The target is a DUF433 domain-containing protein from Nostocales, possibly one domain of a longer sequence. The binder is a nanobody, a single antibody domain that reaches its target mainly through three loops, CDR1 to CDR3. Both chains are numbered sequentially from their first residue.

Target sequence: MEPQLIQSSPEILSGTPVFYGTRVPVQTLIDYLKAGESASHTLRERLDDFLEDFPTVSRVQATAFLESLCCKNKYRS

Starting nanobody: DVQLVESGGGSVQAGGSLRLSCAASGRTDDILAMAWFRQAPGKEREFVVAILLIGGRTSYADSVKGRFTISVDNAKDTVYLQMNSLKPEDTAVYYCAAVTIFVPSYERGAYWGLGTQVTVSS

Predicted starting complex, target first:
Amino acid sequence: MEPQLIQSSPEILSGTPVFYGTRVPVQTLIDYLKAGESASHTLRERLDDFLEDFPTVSRVQATAFLESLCCKNKYRS
Amino acid sequence: DVQLVESGGGSVQAGGSLRLSCAASGRTDDILAMAWFRQAPGKEREFVVAILLIGGRTSYADSVKGRFTISVDNAKDTVYLQMNSLKPEDTAVYYCAAVTIFVPSYERGAYWGLGTQVTVSS
Repeated sequence: MEPQLIQSSPEILSGTPVFYGTRVPVQTLIDYLKAGESASHTLRERLDDFLEDFPTVSRVQATAFLESLCCKNKYRS
Repeated sequence: DVQLVESGGGSVQAGGSLRLSCAASGRTDDILAMAWFRQAPGKEREFVVAILLIGGRTSYADSVKGRFTISVDNAKDTVYLQMNSLKPEDTAVYYCAAVTIFVPSYERGAYWGLGTQVTVSS
């Protein structure tokens, strides 16, 4: 079983959902991916920028969270 | 915003193989994931496989595991579905779908292609 991906605690940013074991909000990754922050950045480049800026978050945590966003509704066949 | 065009469908004998392609165009920068769904006559549309475009994580329906493989072109915006060991029950219209980071749900806000027919005869 994969470790927990997201943690919410009142002691961490007032309960803001963060990547487990970090103080980095999951919303920060979403914001990086949505931003037109730099011209010519692909989603892959924006993910790489996020991981460089927030090194306490691993690539596995980030991609697992993104998978959970797009695959949560996949219980039906 | 996003257009999806499937190709590669056709007729094949059981045990054979087909390779489907789905090319995305338009505002593709925000596509988070692409997927294949299929619908046989008289049945509900069912999930086949999805791939996260950043990181390459995949999720397969149990009925196709080991026989179907999804992949992504390095040039981006195109996904492929390699279908091996095809069975008559794989006969369906196959639809490509894409979700963005803004609305990452295939049930709402997904972009869909028009579908490509796959027919597997015994």

Every structure and every outcome below was computed, not measured in a laboratory, so whether any of these designs really binds is unknown.

In the starting model, the nanobody sat on a largely helical face of the target. Its CDR2 residue I54 lay among target residues L33, L43, R44, L47 and L66, with L52 beside it on T63 and L66. R57, also in CDR2, formed a salt bridge with target E67. In CDR1, D30 paired with target R46, while L32 and A33 lay against C70. CDR3 brought I101 and F102 to target K34, with I101 also on L33, and placed P104 on L69 and C70. The site therefore offers a greasy centre with charged and polar residues around it.

### Y106W

Y106 sits in CDR3, near the target's C70, where it made only marginal contact. The edit replaced one aromatic side chain with a larger one that also carries an N–H group.

With Y106W, the binder was expected to bind more tightly, and the mutant became the reference. W106 now formed a hydrogen bond from its side chain to the backbone of target C70. That added polar contact, made by a broad aromatic residue, probably accounts for the gain.

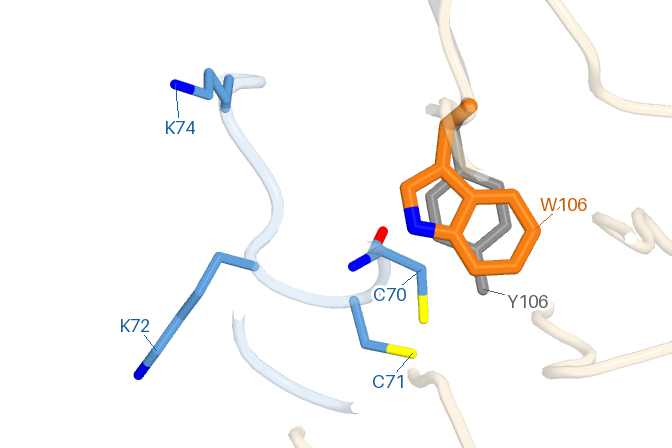
Close-up of Y106W, with the old side chain in gray, the new one in orange and target residues C70, C71, K72 and K74 in blue. Dashes in these pictures mark polar contacts in a single prediction; the text counts only contacts that most of the models share.

### I54Y

I54, in CDR2, lay against target residues L43, R44, L47 and L66. The edit swapped this compact, greasy side chain for a longer aromatic one with a hydroxyl group.

Against the target, the I54Y variant was predicted to perform worse than the running best, so the reference kept I54. The model could not place Y54 with confidence, and no dependable contacts can be listed for it. The larger side chain may not have fitted among the neighbours it had here.

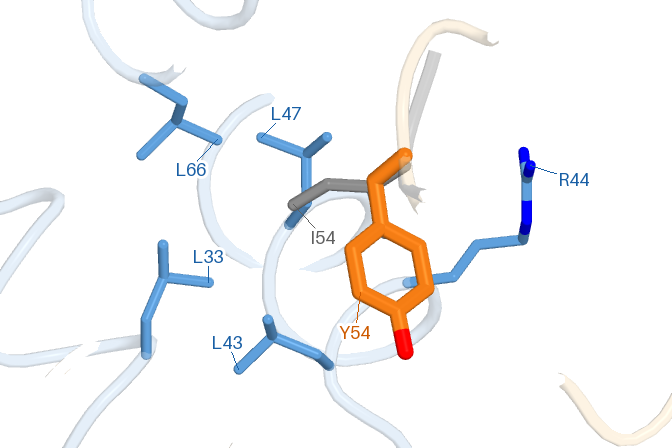
Close-up of I54Y, with target residues L33, L43, R44, L47 and L66 drawn.

### R57Y

R57, near the end of CDR2, lay along target residues T63, A64 and E67, and its positive charge paired with the negative charge of E67. Tyrosine removes that charge but can still form a hydrogen bond.

Once the R57Y variant was adopted in the model, the binder was predicted to bind the target about as before. The reference stayed unchanged, with R57 in place. Y57 kept hold of E67 through packing and a hydrogen bond, but no longer touched T63 or A64. The new hydrogen bond may have roughly offset the lost salt bridge.

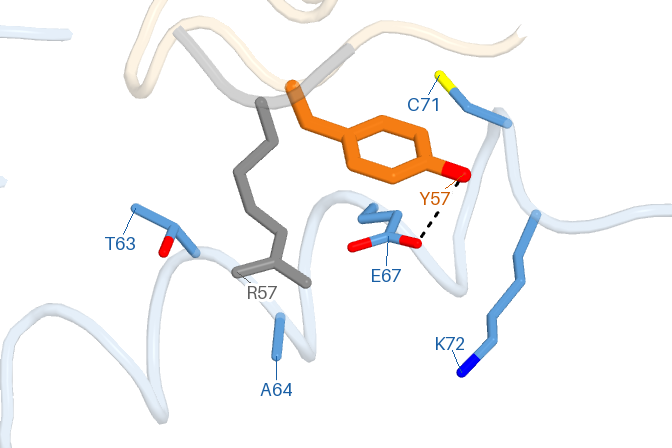
Close-up of R57Y, with target residues T63, A64, E67, C71 and K72 drawn.

### S59D

S59 follows R57 by two positions and made only slight contact with target E67. Aspartate is a little larger and brings a negative charge.

Scoring S59D suggested better predicted binding to the target, and the edit was carried forward. D59 turned to target Y75, packing against it and forming a hydrogen bond. Framework residues F37 and R45 gained contacts with S77, and A50 with Y75, while L52 lost its contacts with T63 and L66 and I54 lost R44. The likeliest reason is the new polar partnership with Y75.

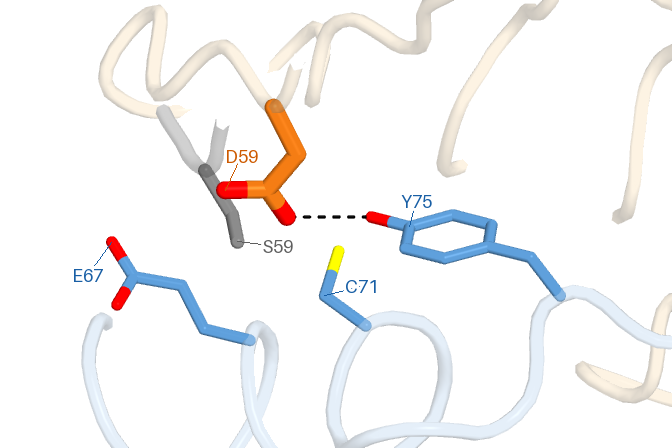
Close-up of S59D, with target residues E67, C71 and Y75 drawn.

### R57Y/I101V

This mutant brought back R57Y and added a CDR3 edit, I101V. In the reference, R57 held target E67 by packing and a salt bridge, and I101 lay against L33 and K34. Valine is just slightly smaller than isoleucine and equally greasy.

With R57Y/I101V, the binder was expected to bind far less tightly, and the reference stood. Y57 touched E67 and C71, and V101 reached L33, K34 and L43, so the local contacts look sound. The whole pose shifted, however, and D29 lost H41, L32 lost L43 and F37 lost Y75. That shift is the best clue available, and the pair can't show which edit was to blame.

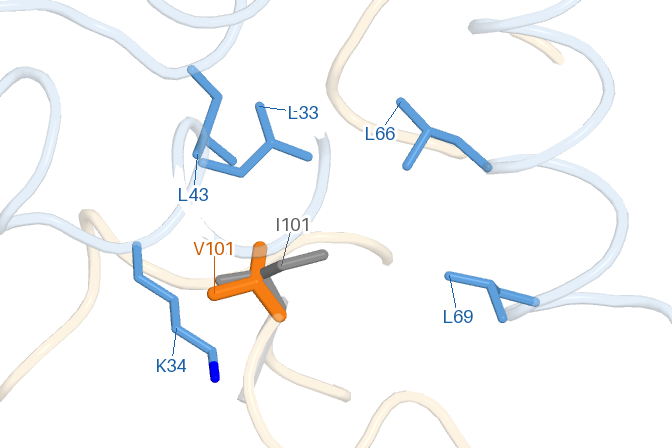
Close-up of I101V, with target residues L33, K34, L43, L66 and L69 drawn.

### D29S/R57Y

Here R57Y was paired with a CDR1 edit, D29S. D29 lay against target H41 and T42, and its backbone formed a hydrogen bond to R46. R57 still held E67. Serine is smaller than aspartate and has no charge.

Against the target, the D29S/R57Y variant was predicted to perform better than the running best, and both edits entered the reference. S29 kept a hydrogen bond to R46, and Y57 spread over E67, C71 and K72. L52 also regained L66. The broader reach of Y57 may have helped, but the two edits were made together and their shares can't be separated.

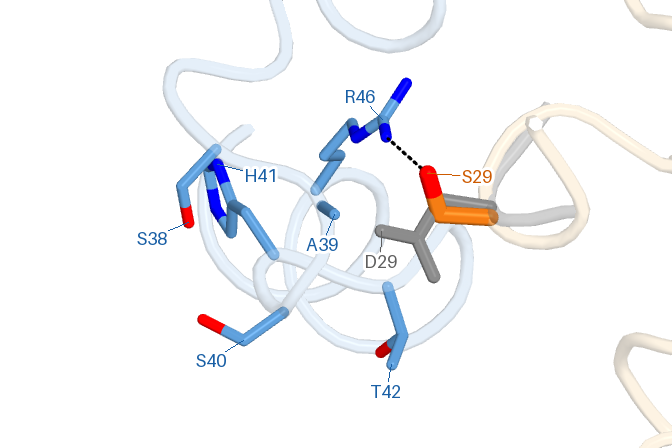
Close-up of D29S, with target residues S38, A39, S40, H41, T42 and R46 drawn.

### I54Y, on the new reference

The tyrosine edit at position 54 was now tried on the updated background. I54 at this stage packed only against target L43.

Once the I54Y variant was adopted in the model, the binder was predicted to bind the target much more loosely, so I54 stayed. Y54 did touch L43 and R44, but Y57 lost its contact with K72. As before, the larger ring may have been a poor fit beside L52 and L53, which were both still present.

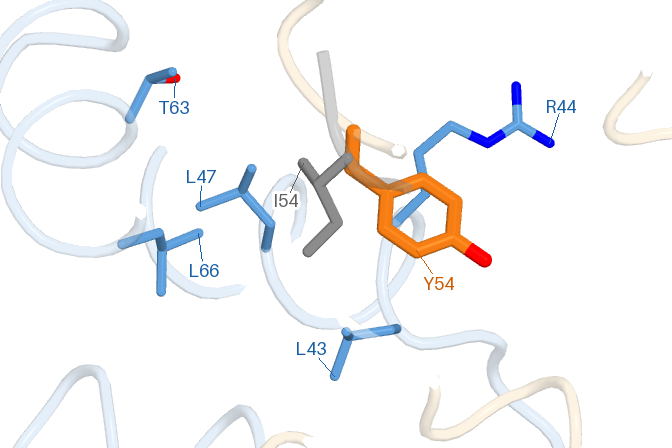
Close-up of I54Y, with target residues L43, R44, L47, T63 and L66 drawn.

### V99T

V99 is in CDR3, at the fringe of the interface, with no more than a light contact to target C70. Threonine is close to valine in size but adds a hydroxyl group.

Scoring V99T suggested far poorer predicted binding to the target, and the edit was dropped. T99 made the same light contact with C70, so the listed contacts don't explain the large drop.

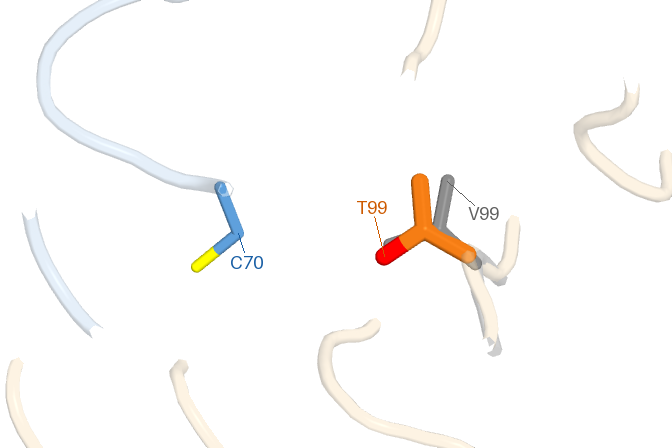
Close-up of V99T, with target residue C70 drawn.

### P104L

P104, also in CDR3, rested on target L69. Leucine is similarly greasy but more flexible.

With P104L, the binder was expected to bind less tightly, and the reference kept its proline. L104 still rested on L69, so contacts alone don't account for the result. The loss of proline's rigidity in the loop is one possibility.

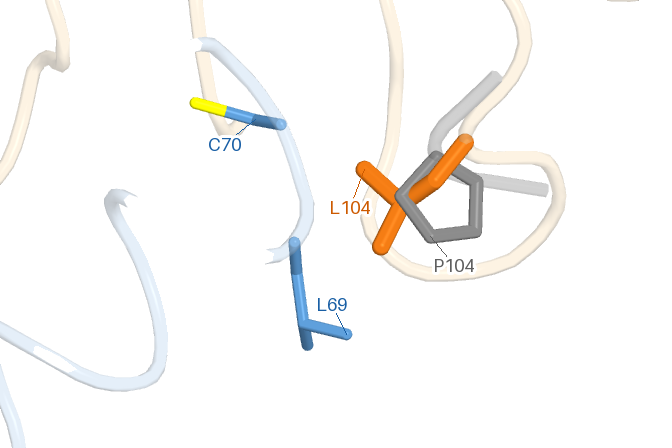
Close-up of P104L, with target residues L69 and C70 drawn.

### R27M

R27 lies in CDR1 and had no steady contact with the target. Methionine removes its positive charge.

Against the target, the R27M variant was predicted to perform about on par with the running best, and the reference was left as it was. M27 made no steady contact either, which fits a position that sits outside the working interface.

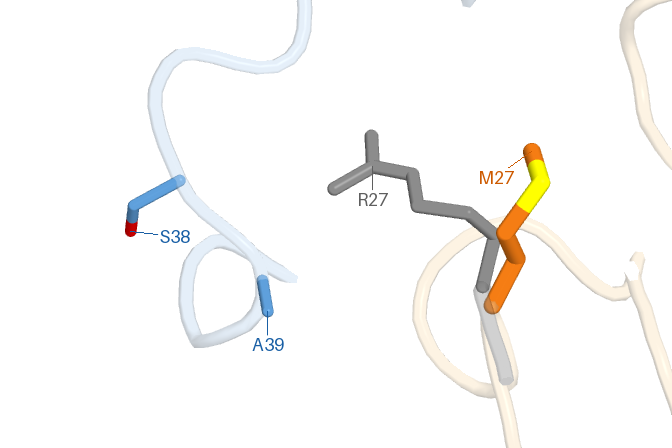
Close-up of R27M, with target residues S38 and A39 drawn.

### A33I

A33, in CDR1, made light contact with target C70 and C71. Isoleucine is greasy too, but much bulkier.

Once the A33I variant was adopted in the model, the binder was predicted to bind the target far more loosely, and A33 was retained. I33 packed more fully against C70, yet Y57 lost K72 and D59 lost its packing on Y75. The extra bulk probably disturbed these neighbouring contacts.

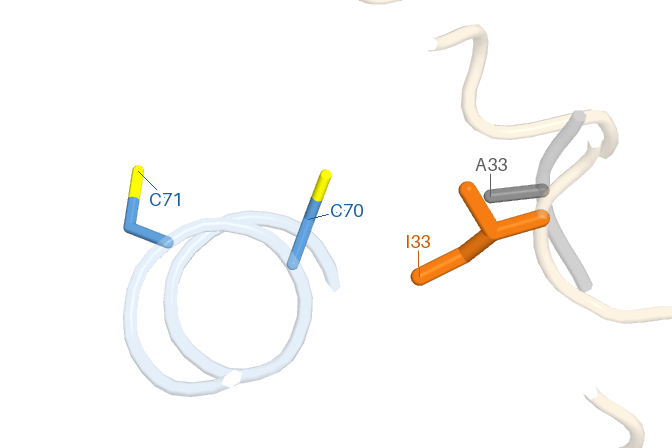
Close-up of A33I, with target residues C70 and C71 drawn.

### L52V/L53S/I54Y

Three adjacent CDR2 residues changed together. L52 packed against target L66 and E67, L53 had no steady contact, and I54 touched L43. The edits trimmed the first two side chains and put tyrosine at position 54.

Scoring L52V/L53S/I54Y suggested better predicted binding to the target, and all three edits were carried forward. Y54 now packed against R44, L47, T63 and L66, and its side chain formed a hydrogen bond to the backbone of E67. V52 and S53 made only light contacts. Since I54Y fared poorly on its own, the smaller neighbours may have made room for the ring, though which of them mattered is unknown.

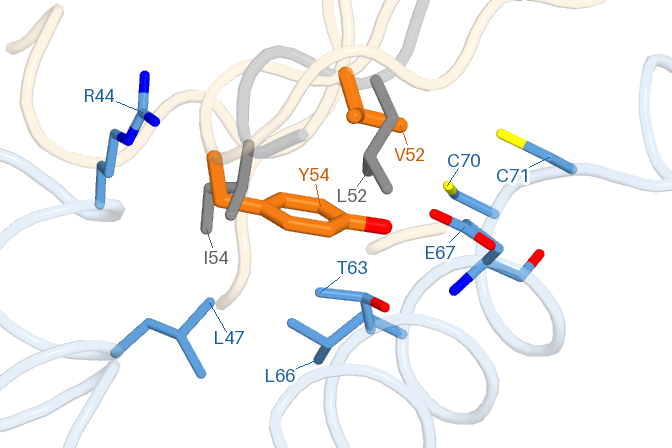
Close-up of I54Y and L52V, with target residues R44, L47, T63, L66, E67, C70 and C71 drawn.

### D59W/I101S

This mutant changed CDR2 and CDR3 at once. D59 packed against target Y75 and hydrogen-bonded to it, while I101 packed against L33, K34 and L43. The edits put a large aromatic at the first position and a small polar residue at the second.

With D59W/I101S, the binder was expected to bind far less tightly, and the reference was kept. Neither new side chain could be placed with confidence. Losing the greasy I101 and the polar D59 could each have hurt, and the pair doesn't separate them.

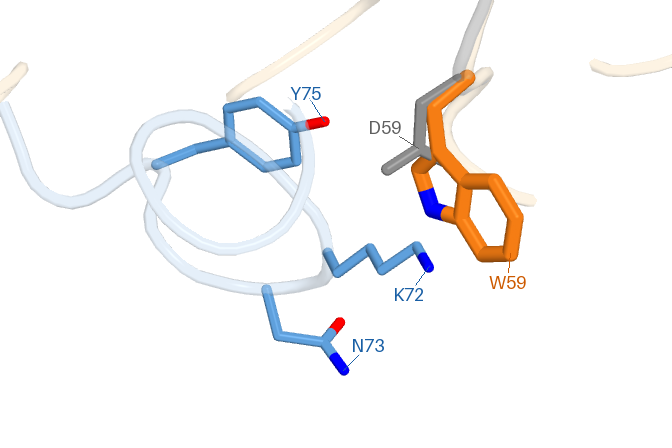
Close-up of D59W, laid onto the earlier design's pose, with target residues K72, N73 and Y75 drawn.

### S29Y/E107Q

S29 held target R46 through hydrogen bonds from both its side chain and its backbone. E107, in CDR3, shared a backbone-to-backbone hydrogen bond with R76. The edits introduced a large aromatic and removed a negative charge.

Against the target, the S29Y/E107Q variant was predicted to perform about on par with the running best, so neither edit was adopted. Y29 packed against A39, H41 and T42 and kept its backbone bond to R46. The side chain of Q107 reached the backbone of K74, Y75 and R76. F37 and W112, however, lost S77, which may have offset the gains.

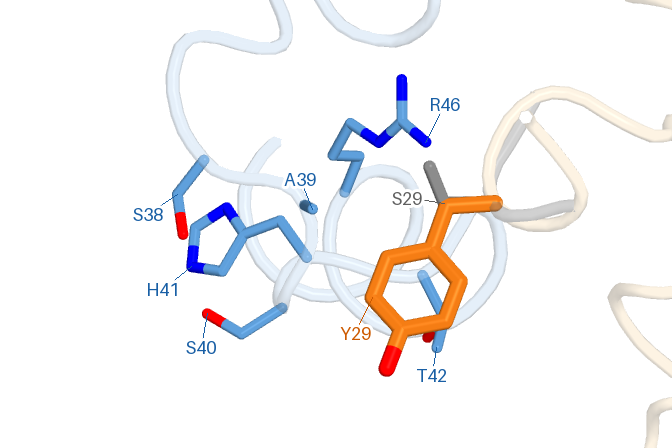
Close-up of S29Y, with target residues S38, A39, S40, H41, T42 and R46 drawn.

### S29E/D59G

Again S29 started with its hydrogen bonds to target R46, and D59 with its contacts to Y75. Glutamate adds a negative charge at the first position, while glycine removes the side chain at the second.

Once the S29E/D59G variant was adopted in the model, the binder was predicted to bind the target far more loosely, and the reference held. E29 made only backbone hydrogen bonds, to L43 and R46, and G59 had no steady contact. A50 also lost Y75. The missing aspartate is a plausible cause, but the paired edit leaves this open.

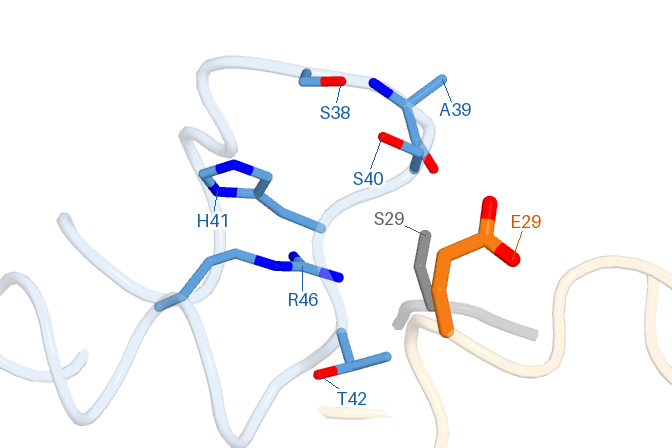
Close-up of S29E, with target residues S38, A39, S40, H41, T42 and R46 drawn.

### F102R

F102, in CDR3, packed against target K34. Arginine is long and positively charged, as is the lysine it would face.

Scoring F102R suggested poorer predicted binding to the target, and F102 stayed. R102 still packed against K34 and added a side-chain hydrogen bond to its backbone, but F37 lost S77. Repulsion between the two positive charges may have outweighed the extra bond.

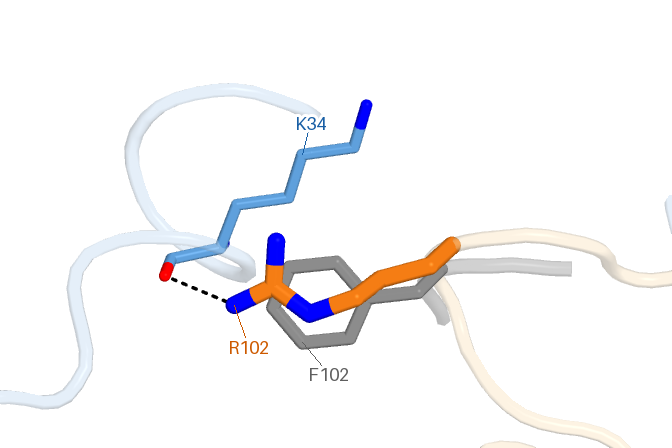
Close-up of F102R, with target residue K34 drawn.

### D59V

The last mutant changed D59 alone, and so put its packing and hydrogen bond with target Y75 to the test. Valine is greasy and can't form a side-chain hydrogen bond.

With D59V, the binder was expected to bind far less tightly, and the edit was rejected. V59 packed against C71 instead, and F37 and A50 lost Y75. Losing the polar link to Y75 probably explains much of the drop.

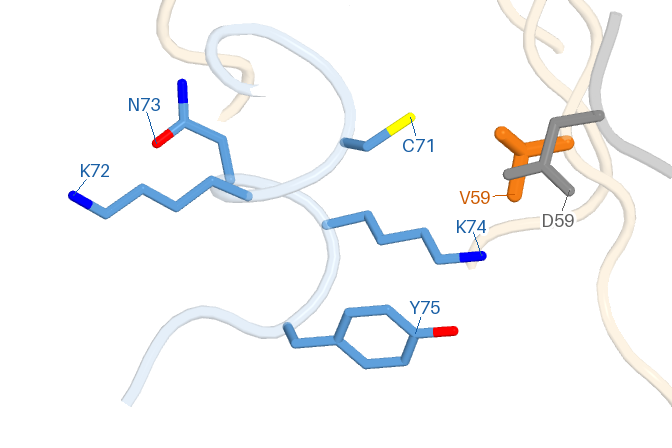
Close-up of D59V, with target residues C71, K72, N73, K74 and Y75 drawn.

### The best design and what this target wants

The best design overall was the L52V/L53S/I54Y mutant, which also carried Y106W, S59D, D29S and R57Y. Its predicted binding was far better than the starting design's.

Best design: DVQLVESGGGSVQAGGSLRLSCAASGRTSDILAMAWFRQAPGKEREFVVAIVSYGGYTDYADSVKGRFTISVDNAKDTVYLQMNSLKPEDTAVYYCAAVTIFVPSWERGAYWGLGTQVTVSS

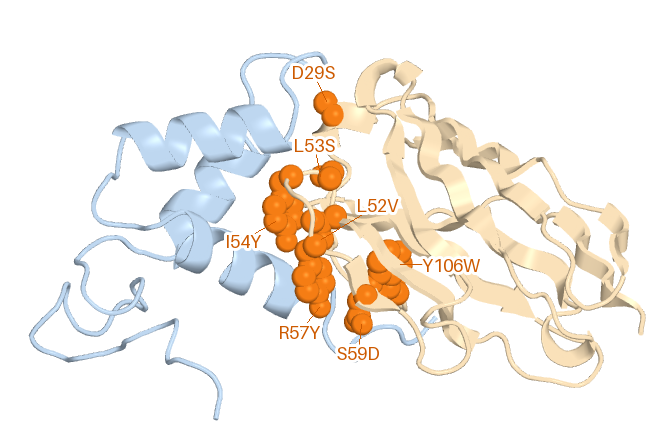
The whole final complex, with the target in pale blue, the binder in pale orange and the side chains that differ from the start shown as orange spheres.

The predictions favor a binder that fills the target's greasy centre and holds its polar rim. At position 54, they favor tyrosine reaching R44, L47, T63 and L66, but only alongside the smaller V52 and S53. With leucines there, the same tyrosine did worse.

Aspartate at 59 is the clearest polar lesson: it is favored for its link to target Y75, and valine alone cost a great deal. Tryptophan at 106 is favored for its reach to the backbone of C70. Tyrosine at 57 suits E67, C71 and K72, though it was neutral alone and its later gain came together with D29S. Serine at 29 keeps hold of R46, and tyrosine there looked tolerable in a paired test.

In CDR3, the predictions favor an uncharged aromatic at 102 beside K34, and keeping V99 and P104. Isoleucine at 101 looks worth keeping against L33, K34 and L43, though both of its replacements were tested only in pairs. What to avoid is bulk at A33, a positive charge facing K34, and the loss of the aspartate that meets Y75.